Student: A methionine on one of the target's helices lies beside the binder's second helix. What are these proteins?

Tutor: The target is a cell division inhibitor from Cellvibrionaceae, possibly a single domain of it, and its partner is a 93-residue minibinder. All structures here are computed, and every change in binding is a prediction rather than a measurement.

Student: Then here is the target: MSTAFQLNYSPAHSAATVAVPPITAPKPQKASSDITELVLTKHSPDAKQLLLPMLAHLSQDSERWITWICDHKVDRNKLADYGVDTDKIRIIYSNQPEDTHWILWEALNAGTSHTVIAAPGDLNDEAMRHFENAAQLGNSRGLFIRYR

And the starting design: MSRREIERLIERLLERVEEELEEFGVSVEEFYDFLLAIFKVRDPLFGDGPTTIELRFRNRDENGDYRSITIIFEIDASGNIRRIEIRPRRRRR

How do they meet?

Tutor: The binder's second helix rests on target L50, H57 and that methionine, M54. Its first strand pairs with the target strand running from D34 to V39.

Student: The first candidate is E62P, at a binder loop glutamate with no steady target contact. What happens?

Tutor: Predicted stability is essentially unchanged, so the starting sequence remains the working design. Proline makes no steady contact either, although the pose shifts and binder S27 loses its backbone hydrogen bond to target S32. This position probably contributes little directly.

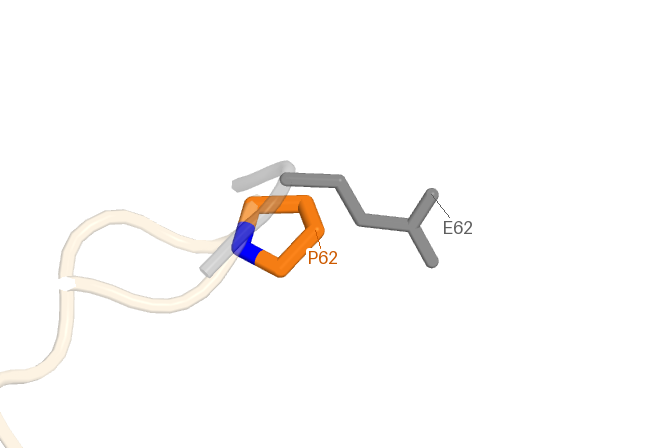
E62P has no target residue near enough to draw; close-ups show the old side chain in gray, the new in orange and target residues in blue. Dashes in these pictures mark polar contacts in a single prediction; a bond that most other predictions lack is treated as absent in the text.

Student: What about F34R? This phenylalanine, on the binder's second helix, rests against target M54 and L143.

Tutor: It is predicted to destabilize the complex greatly. No reliable pose emerges, so its contacts are unknown. Arginine probably fares badly because it brings a charge to a hydrophobic patch, near the target's own positive R141.

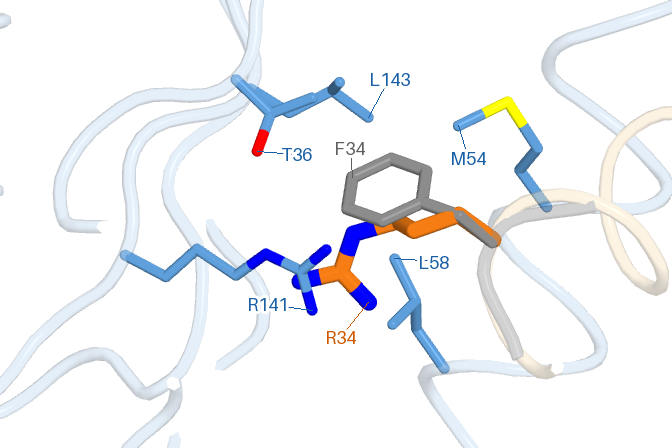
F34R, laid onto the earlier design's pose, with target T36, M54, L58, R141 and L143.

Student: Farther along that helix, binder L45 only grazes target P45. How does L45H do?

Tutor: The substitution is predicted to stabilize the complex and enters the working design. Histidine also just grazes P45, but the pose shifts, bringing binder F46 against target P45 and binder E30 against target R141. Any benefit may come through that repositioning.

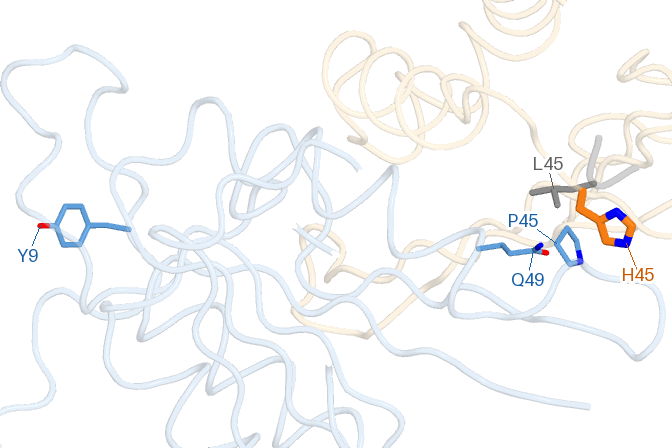
L45H with target Y9, P45 and Q49.

Student: Its neighbour, binder P44, has no lasting contact with the target. And P44E?

Tutor: A large stabilization is predicted, and E44 joins H45 in the working design. The glutamate has no steady contact in this model either. Elsewhere, binder N59 gains a hydrogen bond to the backbone of target D34, and binder E30 moves from target R141 to A31. Proline lacks a backbone amide hydrogen, so replacing it may let the helix form more regularly.

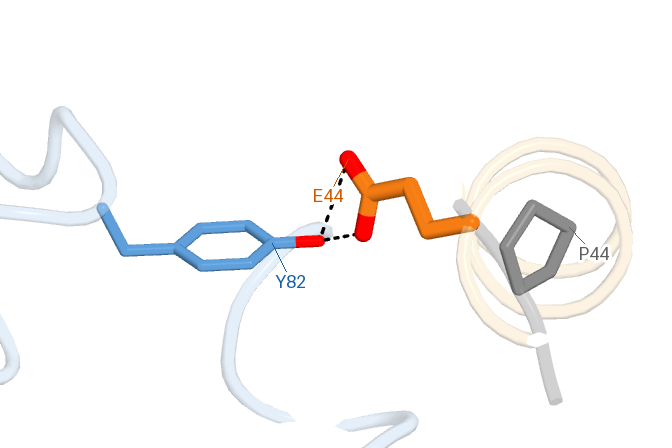
P44E with target Y82.

Student: Binder R42, on the same helix, also lacks a steady partner. What does R42Y do?

Tutor: It is predicted to destabilize the complex severely. Tyrosine reaches target P45, and binder T51 gains a hydrogen bond to target T41, but binder E30 and N59 lose hydrogen bonds to target S32, and N59 also to D34. The new contact may come at the expense of the far end of the interface.

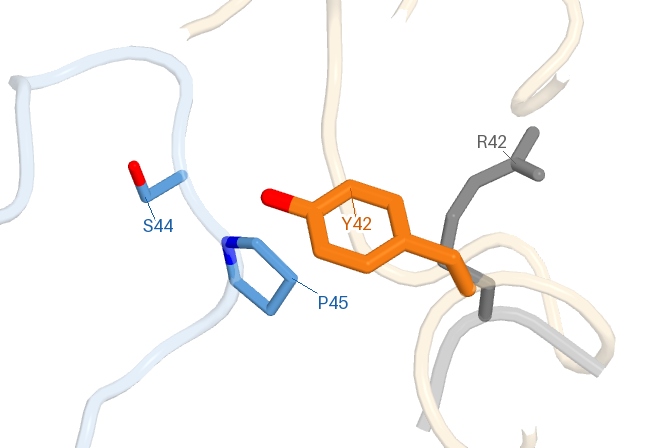
R42Y with target S44 and P45, the old binder laid onto the new pose.

Student: Binder A37 sits against target P53 and M54. What if it gains a hydroxyl, as A37S?

Tutor: The prediction is a less stable complex. Serine keeps P53 but loses M54, and despite new contacts elsewhere, binder S27 and E30 lose hydrogen bonds to target S32. Alanine probably suits both the helix and this nonpolar surface better.

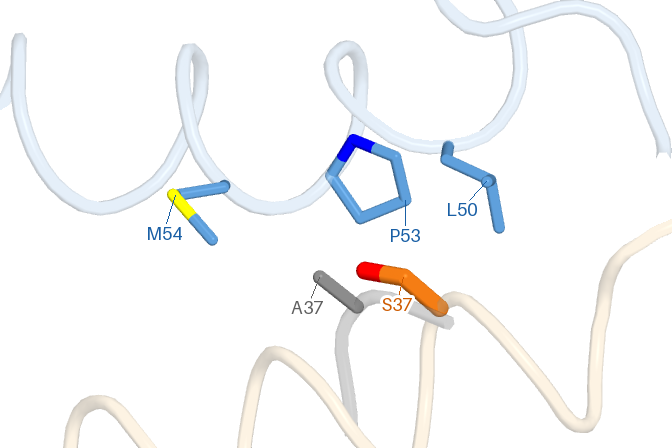
A37S with target L50, P53 and M54.

Student: In the working design, binder F34 touches target T36, M54, R141 and L143. How does F34L compare?

Tutor: Leucine is predicted to destabilize the complex. It retains only M54, and binder E30 and N59 lose hydrogen bonds to the backbone of target S32. Though hydrophobic, it seems too small to span the target's helix and strands as the ring does.

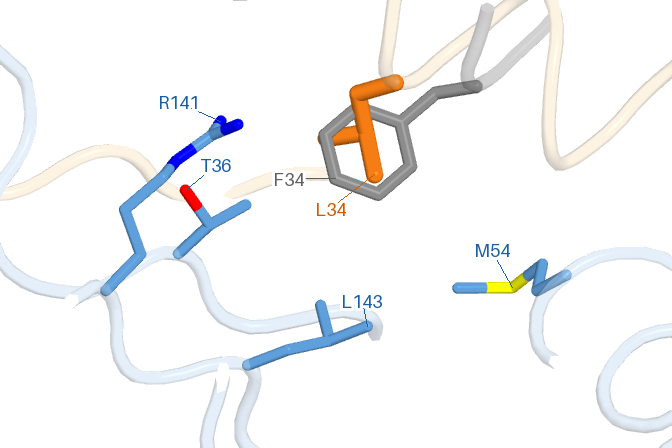
F34L with target T36, M54, R141 and L143.

Student: Binder G25, in a loop, now just brushes target S32. What comes of G25A?

Tutor: The complex is predicted to be much less stable. Alanine lightly touches target A31, S32 and S33, while binder S27 and E30 lose their hydrogen bonds to S32. Binder T51 gains contacts with target H43 and S44, apparently without compensating. The loop may need glycine's backbone freedom, or lack room for a methyl group.

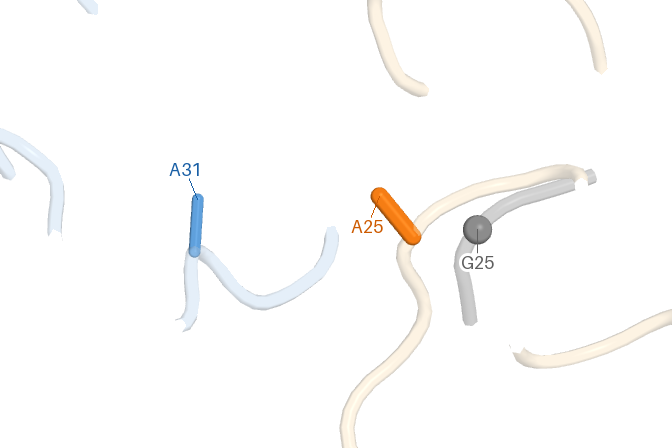
G25A with target A31.

Student: And F34Y, at the binder ring that lies against target T36, M54, R141 and L143?

Tutor: Strong destabilization is predicted. Tyrosine holds T36 and L143 but loses M54 and R141, and binder E30 slips from target A31 and S32. The hydroxyl may be hard to bury there. Together with leucine and arginine, this suggests that both shape and nonpolar character matter.

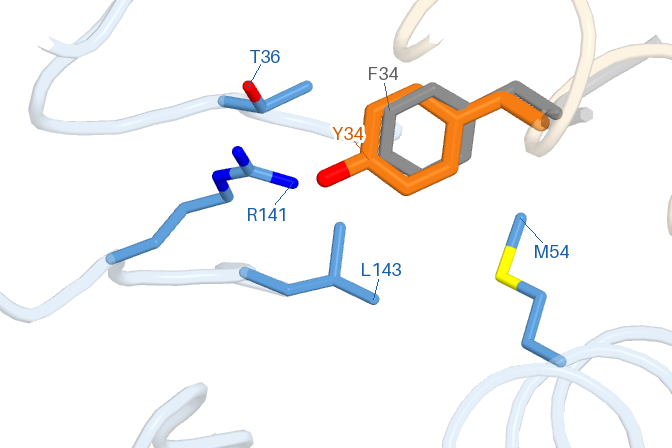
F34Y with target T36, M54, R141 and L143.

Student: On the binder's first strand, T52 hardly touches target S44. What about T52E?

Tutor: This one is predicted to stabilize the complex, so the working design is now P44E+L45H+T52E. The backbone of E52 hydrogen-bonds to the backbone of target H43, and also to S44. That appears to extend the strand pairing, though the contacts don't show why glutamate encourages it.

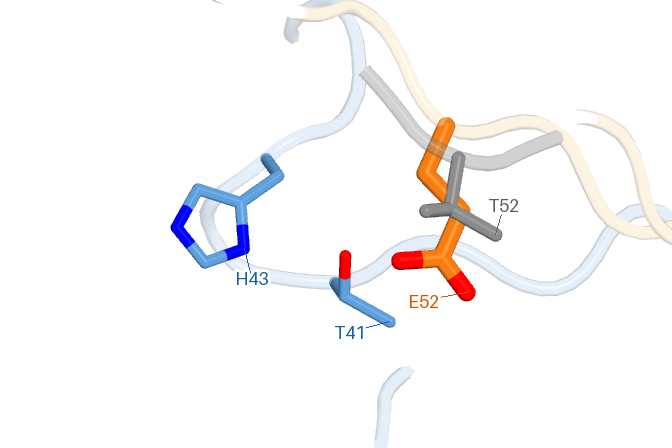
T52E with target T41 and H43.

Student: With E52 present, binder A37 still rests on target P53 and M54. How does A37S fare here?

Tutor: It is predicted to destabilize the complex, this time by a wide margin. Serine hydrogen-bonds to the backbone of target L50 and keeps P53, but again loses M54. The pose shifts, and binder E30 trades target A31 and S32 for a salt bridge with R141. The new polar contacts don't seem to replace the original fit.

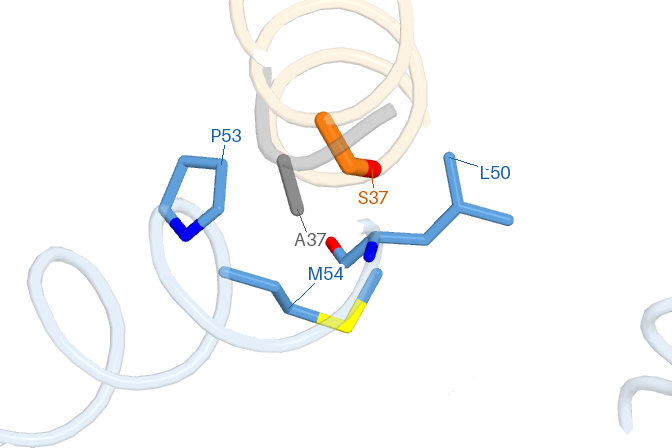
A37S with target L50, P53 and M54, the old binder laid onto the new pose.

Student: Binder E54 pairs its backbone with target V39, packs against it, and forms a salt bridge with target R148. What does E54T change?

Tutor: Predicted stability falls. Threonine preserves both the pairing and the packing with V39, but the salt bridge is gone. Since threonine generally suits strands, the missing negative charge is the likely cause.

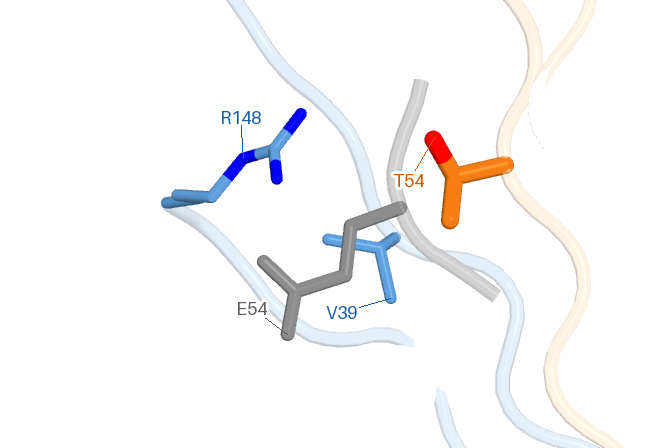
E54T with target V39 and R148.

Student: Binder G47, in the loop after the second helix, makes no steady target contact. And G47Q?

Tutor: Glutamine is predicted to destabilize the complex sharply. It packs against target P45, and the pose shifts. Binder F34 and A37 pick up target L38 and L50 respectively, but binder S27 and E30 lose their hold on target S32. Glycine may permit a turn that glutamine cannot easily adopt.

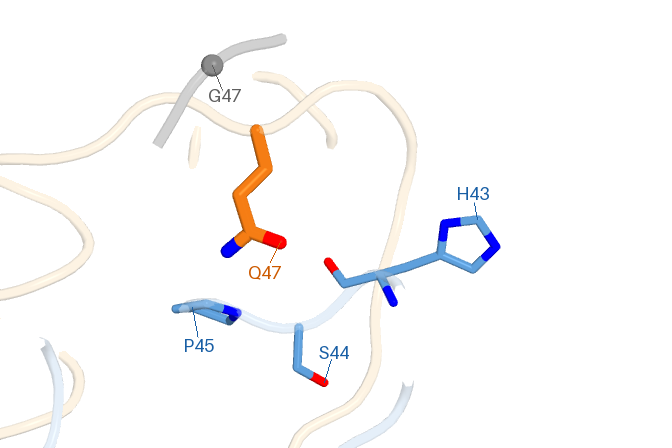
G47Q with target H43, S44 and P45.

Student: Binder G49 is in that loop too, likewise without a steady contact. What about G49E?

Tutor: The predicted effect is about neutral, and the working design keeps glycine. Glutamate finds no steady partner, and the loop apparently has room for a side chain here.

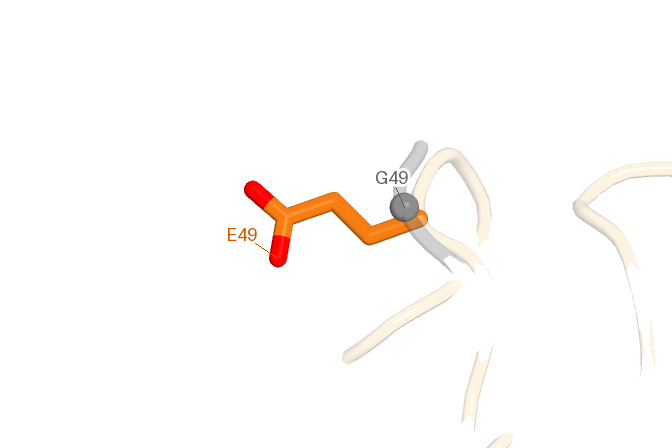
G49E, with no target residue near enough to draw.

Student: Binder R42 still has no steady target contact. How does R42Y do alongside E52?

Tutor: Once more, it is predicted to destabilize the complex heavily. Tyrosine packs against target P45, while binder F46 loses that contact. Binder E30 gains a salt bridge to target R141 but loses packing and a hydrogen bond at S32. In both backgrounds, the ring seems to unsettle the broader fit.

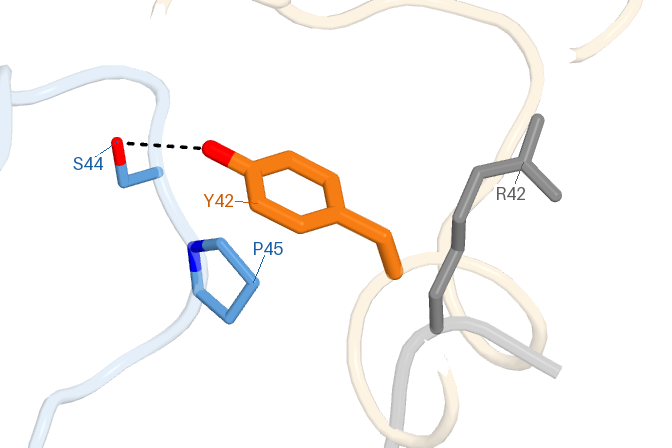
R42Y with target S44 and P45.

Student: Which design comes out best overall?

Tutor: P44E+L45H+T52E, which is predicted to form a far more stable complex than the start: MSRREIERLIERLLERVEEELEEFGVSVEEFYDFLLAIFKVRDEHFGDGPTEIELRFRNRDENGDYRSITIIFEIDASGNIRRIEIRPRRRRR

Its interface is modelled with confidence. In this model, binder E44 hydrogen-bonds to target Y82 and binder H45 packs against target Q49, contacts not seen when those substitutions first appear.

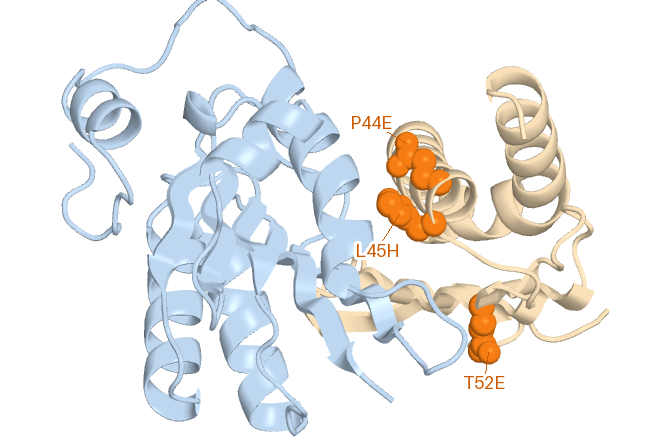
The final complex, with the target pale blue, the binder pale orange and side chains that differ from the start as orange spheres.

Student: So what does this target want from a binder?

Tutor: The predictions favor a nonpolar helix face against target L50, P53 and M54. On the binder, that means phenylalanine at 34, reaching across to target L143, and small alanine at 37, beside the untested I38 and V41. Near the helix end, they prefer glutamate to proline at 44 and histidine to leucine at 45.

They also favor a binder strand paired along the target's edge, with E52 bonding through its backbone to target H43 and an acidic residue at 54 facing target R148. Binder R56 and R58 form salt bridges with target E37 and E132, though neither is varied here.

On the binder, they argue against arginine, leucine or tyrosine at 34, serine at 37, tyrosine at 42, and replacing G25 or G47. Positions 49 and 62 tolerate the substitutions tried. An added contact is no guarantee of better predicted binding, particularly when the hydrogen bonds to target S32 are lost with it.